Biochemist: The target is peptide methionine sulfoxide reductase MsrA from Alphaproteobacteria: MKNYFLHTLLYALIVFLPQLTLASERIAYFGGGCFWCTEADFAKIAGVQDVVSGYMGGHVVNPAYTDVSKGTTGHYEIVKVVYDDKKVSFENLVQAFWRMIDPTDGDGSFCDRGQQYSSVIFYNSDRQKLVSTKALKALDASGKFLKPVATKVLAAEAFYPAEEHHQNYAKKNPIRYKFYRSRCGRDDFINQHWKGDDKVYR

The starting nanobody, numbered sequentially, is: EVQLVESGGGQVETGGSLRLSCQASGSIFSRLIMAWFRQRPGKEREFVATITPVNLKTTYGSSVKGRFTISRDNAKSTVYLQMNSLKPEDTAVYYCYAINEGEDSWGQGTQVTVSS

Predicted starting complex, target first:
């Protein structure tokens, strides 16, 4: 009786552990400023299955956009990236991420000021932590930027999806998005530092 | 939500100057991209100028570049359009526009008429 129960619990634990690990490796969390822009950029990557705009890292449960945008919740604007790890690796997602942002801006992103718009990687496994930390150190050591890399690498917390009108904004509002996107110097900054290298992941 | 009130429109002779103002309220002005658009008689609304909130980058429509200057005063929550060397084809209703991630808004417009 006790030996059967112990073997059953061990077998069930082994079965659940592999499935949980695989599920964690197919989800990545990035904050790159305005999540309209970050969502649109990740959605272009082959092997990305879905991108959901939302909030993470703050002390307010189930926050509203208006409170996050004030900078009073501790949350970052982030995207949840769902990806096929047979088509794109987490390493490749991190490399693409560097080509979407100003990683030296510790107080915002382009036109958007405040911690909620600063860059962050939220890791959900020890492997993602190691990859993110290594990639950050390599970028900082590369001499590509004149200032130190300010991107945070933090443990993932509860993800709160943003309001529906924020989801797929670029697709739903292409003219307004194009006007917004083109004005704050994101694309100019990327072109200045990467000179078309950003297209490797598009 | 953002409210926008334009002023400074009116009638002016060819070659003259006008300064338009747009005062914003109901939002944090220093987070808004500010722009001017215009609608000429019988035409679609067209882009005139824009200014970013942080690095103050300006961009102009090709028909107004070199003649018009956009500026902003964050302390007064106001964007300006200095229009010099005005031509009859600059006759239009001029609209203030504001956008950031969370909102966008149009003003009601102000008429500019450039006489021959």
């Amino acid at each position: 009786m006790k030996n059967y129960f112990l073997h059953t619990l061990l077998y069930a634990l082994i079965v659940f552990l592999p499935q949980l690990t695989l599920a964690s490796e197919r989800i990545a969390y990035f904050g790159g400023g305005c999540f309209w822009c970050t969502e649109a950029d990740f959605a272009k990557i082959a092997g990305v299955q879905d991108v959901v705009s939302g909030y993470m890292g703050g002390h307010v449960v189930n926050p509203a956009y208006t409170d996050v945008s004030k900078g009073t919740t501790g949350h970052y604007e982030i995207v949840k990236v769902v990806y096929d790890d047979k088509k794109v690796s987490f390493e490749n997602l991190v490399q693409a991420f560097w080509r979407m942002i100003d990683p030296t801006d510790g107080d915002g992103s382009f036109c958007d000021r405040g911690q909620q718009y600063s860059s962050v990687i939220f890791y959900n496994s020890d492997r993602q932590k190691l990859v993110s930390t290594k990639a950050l150190k390599a970028l900082d050591a590369s001499g590509k930027f004149l200032k130190p890399v300010a991107t945070k690498v933090l443990a993932a917390e509860a993800f709160y999806p943003a309001e529906e009108h924020h989801q797929n904004y670029a697709k739903k509002n292409p003219i307004r998005y194009k006007f917004y996107r083109s004005r704050c110097g994101r694309d100019d900054f990327i072109n200045q530092h990467w000179k078309g290298d950003d297209k490797v992941y598009r | 939500e953002v409210q926008l009130v334009e002023s400074g429109g009116g009638q002016v002779e060819t070659g003259g100057s006008l300064r338009l103002s747009c005062q914003a309220s109901g939002s944090i002005f220093s987070r808004l991209i500010m722009a001017w658009f215009r609608q000429r008689p019988g035409k679609e609304r067209e882009f005139v100028a824009t200014i970013t909130p942080v690095n103050l980058k300006t961009t102009y429509g090709s028909s107004v570049k070199g003649r018009f200057t956009i500026s902003r005063d964050n302390a007064k929550s106001t964007v300006y359009l200095q229009m010099n060397s005005l031509k009859p084809e600059d006759t239009a209703v001029y609209y203030c526009y504001a956008i950031n991630e969370g909102e966008d808004s149009w003003g009601q417009g102000t008429q500019v008429t450039v006489s021959s």

Structural biologist: All structures and effects on binding here are computed predictions, not measurements.

Biochemist: What does the first trial, R31L/T59F, do?

Structural biologist: It is strongly disfavored by the calculation. In the starting binder, Arg31 in CDR1 hydrogen-bonds to the backbone of target Ser69, while Thr59 in CDR2 grazes target Arg183. The variant cannot be placed reliably on the target. Leucine's side chain cannot make that hydrogen bond, and phenylalanine may be too bulky, but either mutation could be responsible.

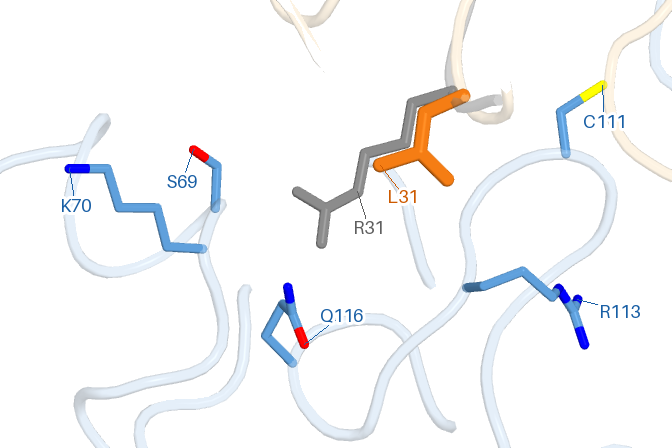
R31L overlaid on the earlier pose near target Ser69 and Lys70, with the old side chain gray, the new one orange and target residues blue. Here and below, any dashes link polar atoms that lie close in one sampled model; the discussion ignores those that don't recur across predictions.

Biochemist: And T59A alone?

Structural biologist: The calculation is indifferent. Alanine, like threonine, only brushes target Arg183, and binder Phe47 stops packing against that arginine. Threonine's hydroxyl seems dispensable here. The starting design remains the best design so far.

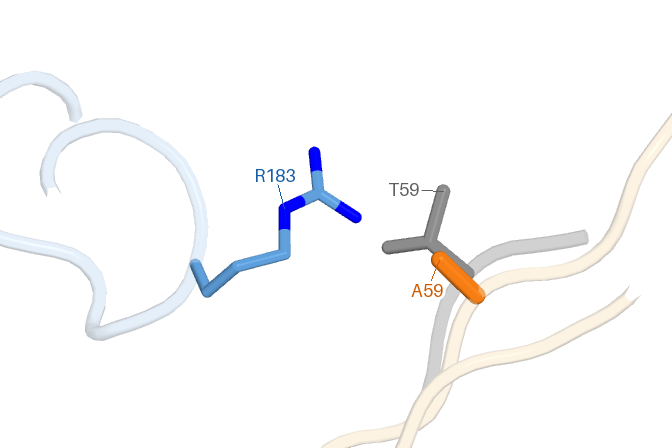
T59A beside target Arg183.

Biochemist: What about T52Q, also in CDR2?

Structural biologist: That is favored by the calculation and carried forward. Thr52 lies against target Cys111, Arg183 and Cys184, whereas glutamine keeps only Cys111. Its longer, unbranched side chain may fit more comfortably, but the contacts don't explain the gain.

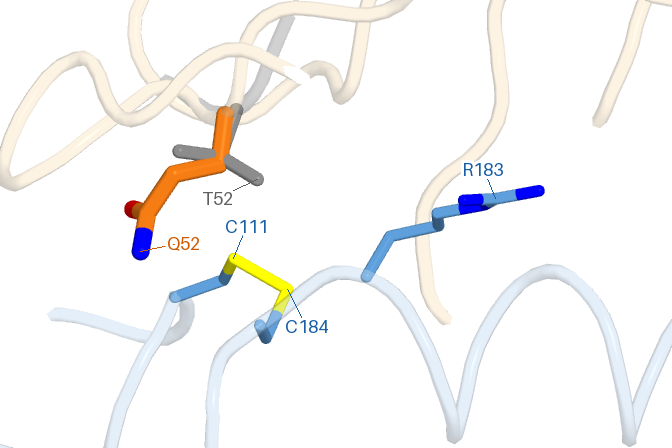
T52Q with target Cys111, Arg183 and Cys184.

Biochemist: How does K57R/N100S compare with that?

Structural biologist: The calculation favors it, and both mutations join the best design so far. In CDR2, Arg57 preserves the lysine's salt bridge with target Asp188. In CDR3, Ser100 skims target Trp36 and Tyr180, as asparagine does. A backbone hydrogen bond to target Tyr65 moves from binder Gly102 to Glu101, suggesting that the loop settles differently. Neither mutation can be credited separately.

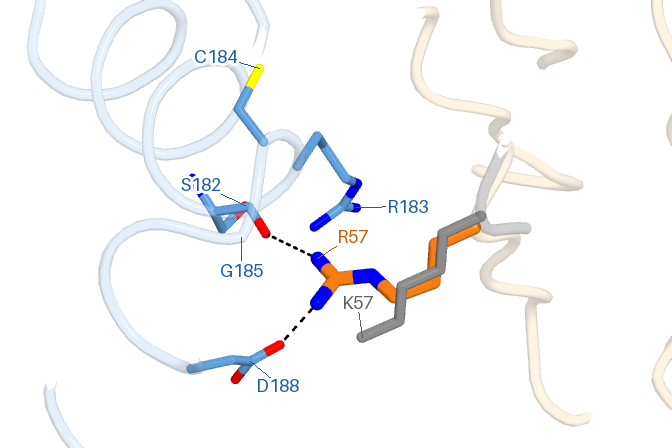
K57R near target Arg183, Gly185 and Asp188.

Biochemist: What if that new serine changes again, with S100P?

Structural biologist: It is heavily disfavored, and the serine stays. Ser100 has only glancing contact with target Trp36 and Tyr180, yet with proline no dependable binding arrangement emerges. Proline restricts the backbone and lacks an amide hydrogen, so it may distort the loop that presents binder Glu101.

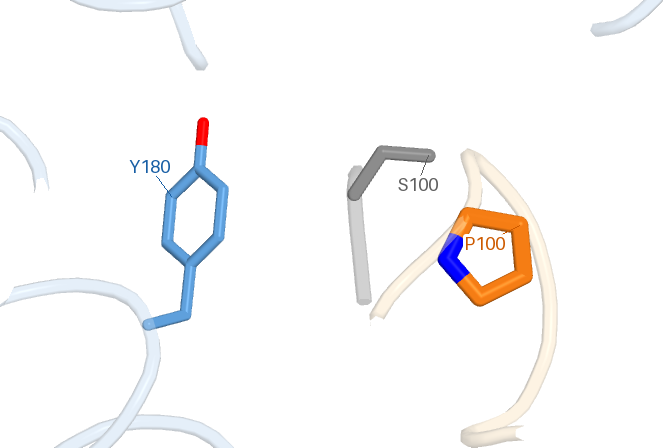
S100P overlaid on the earlier pose beside target Tyr180.

Biochemist: How does P53V/E101W fare?

Structural biologist: The calculation strongly disfavors the pair, and neither is kept. Pro53 in CDR2 rests on target Cys111. Glu101 nestles among target Cys34, Phe35, Trp36 and Tyr65, hydrogen-bonding to Tyr65 and the Phe35 backbone. The variant's position on the target is too uncertain to read contacts from. Tryptophan may overfill the pocket, or valine may loosen CDR2; this trial cannot distinguish them.

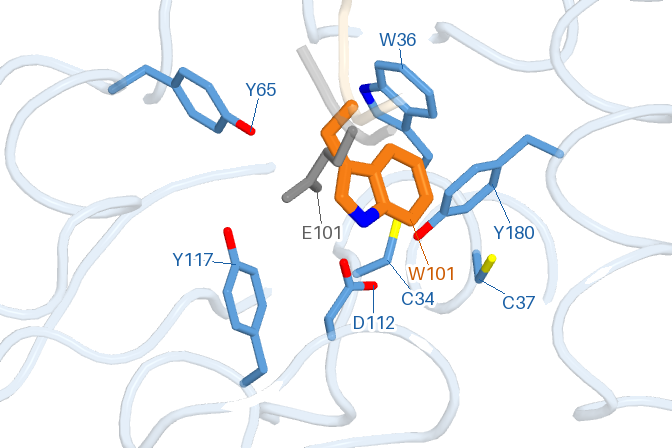
E101W overlaid on the earlier pose among target Cys34, Trp36, Tyr65 and Tyr180.

Biochemist: And T50S, in CDR2?

Structural biologist: This one is favored by the calculation and enters the best design so far. Thr50 simply packs against target Arg183, while Ser50 hydrogen-bonds to it. Both have a hydroxyl, so removing the methyl group plausibly lets it turn toward the arginine.

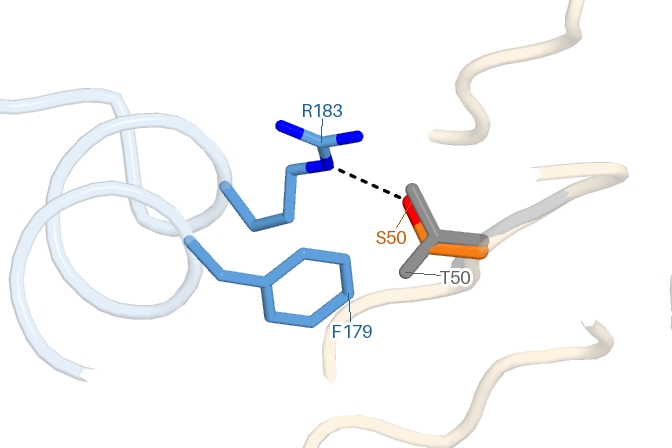
T50S near target Phe179 and Arg183.

Biochemist: What happens with G102S in CDR3?

Structural biologist: It is disfavored, so glycine stays. Gly102 sits lightly against target Trp36, Tyr65 and His166. Serine packs against Tyr65 and makes a backbone hydrogen bond to it. Elsewhere, binder Gln52 bonds to the backbone of target Cys184, and binder Thr59 meets Arg183. These added contacts don't explain the loss; perhaps the loop needs glycine's backbone freedom.

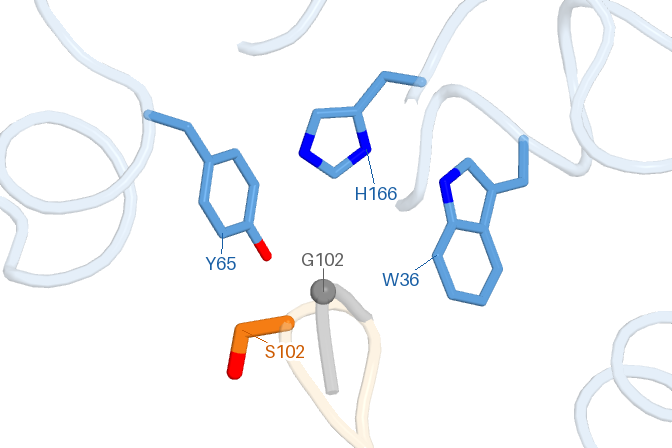
G102S with target Trp36, Tyr65 and His166.

Biochemist: What does L32F do in CDR1?

Structural biologist: The calculation sees essentially no difference, and leucine is retained. Neither side chain touches the target consistently, so the aromatic ring apparently has nothing there to engage.

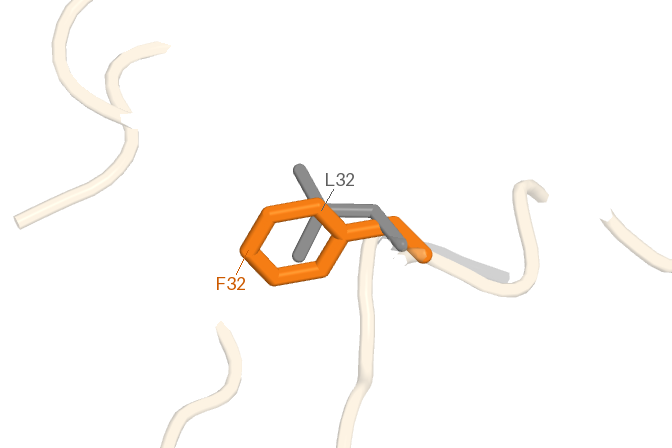
L32F, with no target residue close enough to draw.

Biochemist: And I28P, in the same loop?

Structural biologist: It is neither favored nor disfavored, and isn't adopted. Position 28 makes no lasting target contact with either residue, and the loop seems to tolerate proline there. Binder Gln52 again bonds to the backbone of target Cys184, with no net predicted benefit.

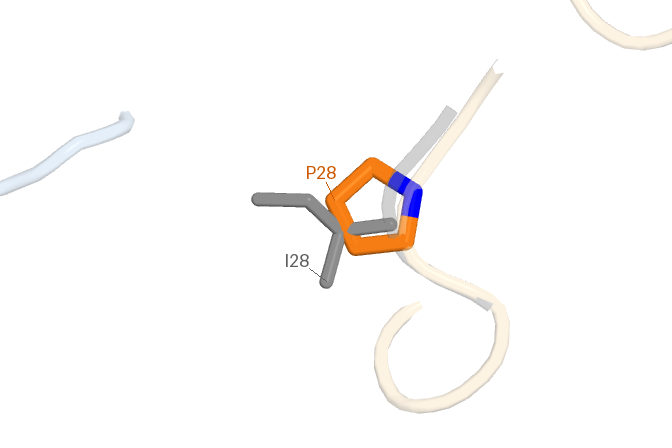
I28P, with no target residue within drawing range.

Biochemist: What about R57P?

Structural biologist: It is strongly disfavored by the calculation, so arginine remains. In the best design so far, Arg57 now only grazes target Asp188. Proline loses even that, while binder Gln52 gains packing and a hydrogen bond with target Arg183, the bond going to its backbone. Losing so faint a contact hardly explains the drop. Proline may disturb CDR2's shape, or the positive charge may matter even at a distance.

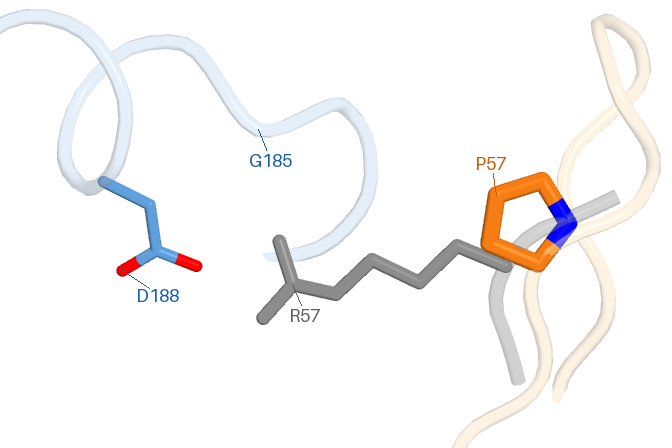
R57P near target Gly185 and Asp188.

Biochemist: How does D104S in CDR3 come out?

Structural biologist: About level in the calculation, so aspartate stays. Asp104 packs against target Arg176 and forms a salt bridge with it, while serine scarcely reaches it. The bridge seems to contribute little, as is common when water competes for both charges.

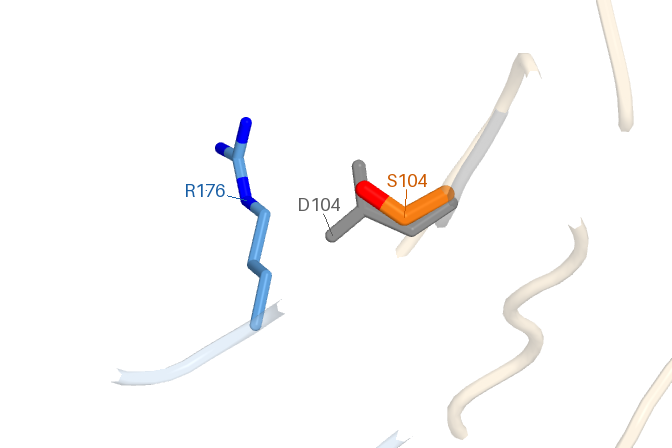
D104S beside target Arg176.

Biochemist: And I33L/V54I together?

Structural biologist: The calculation disfavors them, and both are dropped. Ile33 in CDR1 contacts target Cys111, Tyr180, Arg183 and Cys184; leucine gains Phe179 but leaves both cysteines. Val54 in CDR2 contacts target Cys111 and Arg113; isoleucine keeps only Arg113. Binder Ser50 also loses its hydrogen bond to Arg183, although Gln52 gains bonds to the Arg183 and Cys184 backbone. Shape seems to matter beyond hydrophobicity here, but the cost cannot be assigned to either mutation.

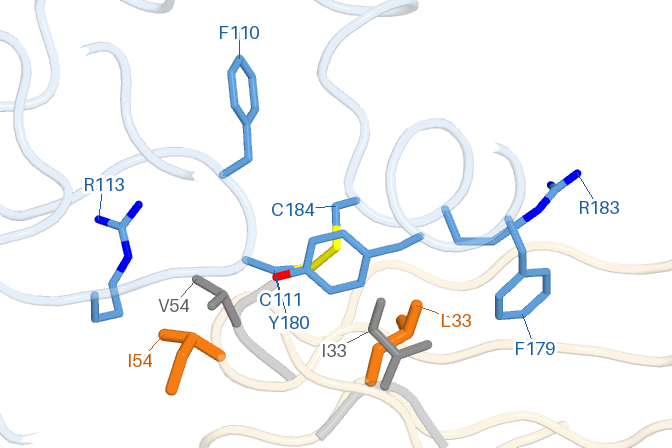
I33L/V54I among target Cys111, Arg113, Phe179, Tyr180, Arg183 and Cys184.

Biochemist: What does E101Y do?

Structural biologist: It is sharply disfavored, and glutamate stays. Glu101 sits near the like charge of target Glu77. Tyrosine replaces that apparent repulsion with a hydrogen bond, keeps the pocket packing and extends it to target Glu77, Tyr117 and Tyr180. Bonds involving the backbone survive, but the side-chain bond to target Tyr65 disappears. That bond may be important, or the ring may crowd the pocket. Either way, broader contact need not mean better predicted binding.

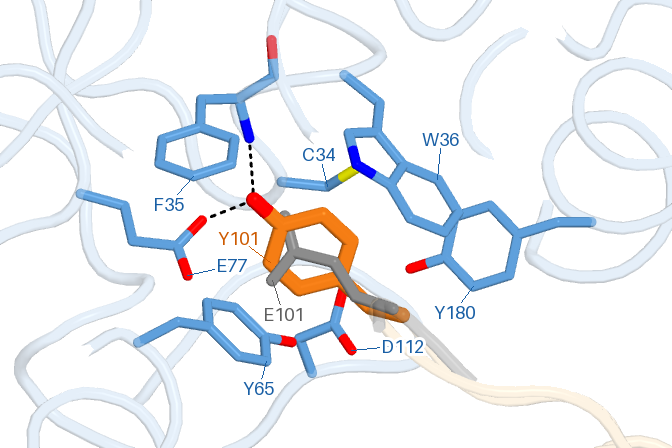
E101Y among target Cys34, Phe35, Trp36, Tyr65 and Glu77.

Biochemist: What about D104P?

Structural biologist: The calculation disfavors it, so it is set aside. Proline still packs against target Arg176 but has no salt bridge. Since serine gives up that bridge without penalty, the likelier cause is proline's constraint on the CDR3 backbone.

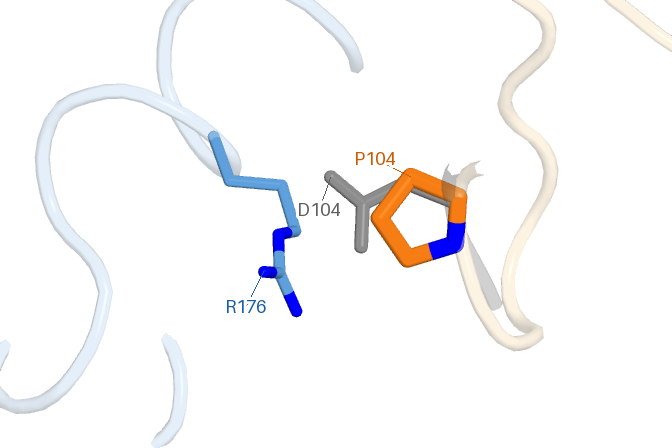
D104P beside target Arg176.

Biochemist: And D104W?

Structural biologist: The calculation shows no real preference, leaving aspartate in place. Tryptophan lies against target Arg176 without a salt bridge, and binder Gln52 again reaches the backbone of target Cys184. With serine and tryptophan both tolerated, neither charge nor size seems decisive at position 104.

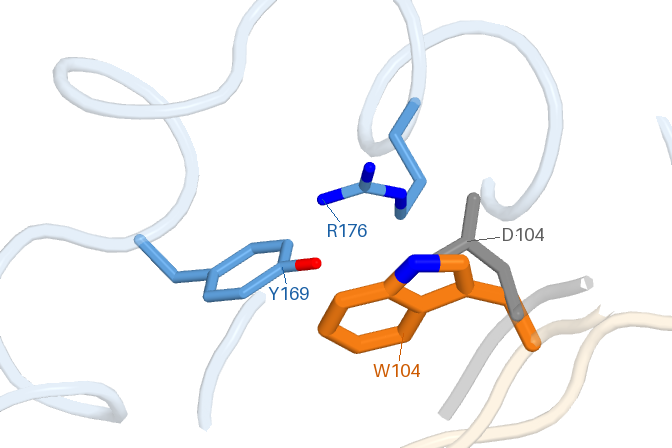
D104W near target Tyr169 and Arg176.

Biochemist: Which design is best overall?

Structural biologist: The one carrying T50S/T52Q/K57R/N100S. It is strongly favored over the start, and its interface is confidently predicted: EVQLVESGGGQVETGGSLRLSCQASGSIFSRLIMAWFRQRPGKEREFVASIQPVNLRTTYGSSVKGRFTISRDNAKSTVYLQMNSLKPEDTAVYYCYAISEGEDSWGQGTQVTVSS

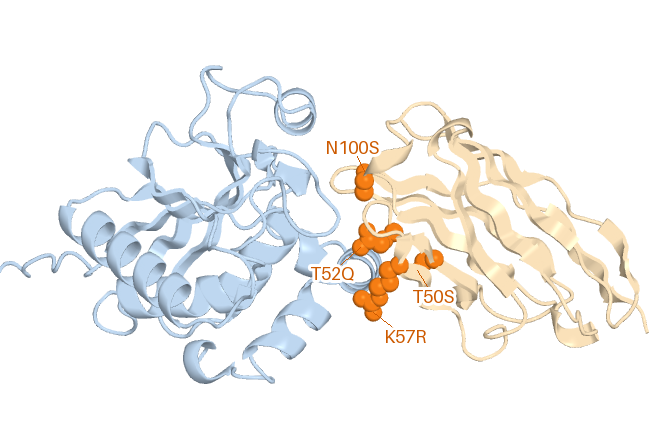
The final complex, with the target pale blue, the binder pale orange and side chains that differ from the start as orange spheres.

Biochemist: So what does this target want from a binder?

Structural biologist: The predictions favor glutamate at binder position 101, hydrogen-bonded in the pocket of target Cys34, Phe35, Trp36 and Tyr65. They favor a small hydroxyl at 50 for target Arg183, and glutamine over threonine at 52, beside target Cys111. Arg57 and Ser100 are favored as a pair.

The modelled interface also rests on hydrophobic packing. Binder Ile33, Pro53 and Val54 cover target Cys111, while binder Ala35, Phe37, Phe47, Tyr97 and Ile99 surround target Phe179. Binder Arg31 bonds to the backbone of target Ser69. None of these is tested alone, so their individual importance is uncertain.

Binder positions 28, 32, 59 and 104 each tolerate some change without predicted gain. The predictions argue against proline at 57, 100 or 104, serine in place of Gly102, the I33L/V54I pair, and a large aromatic side chain at 101.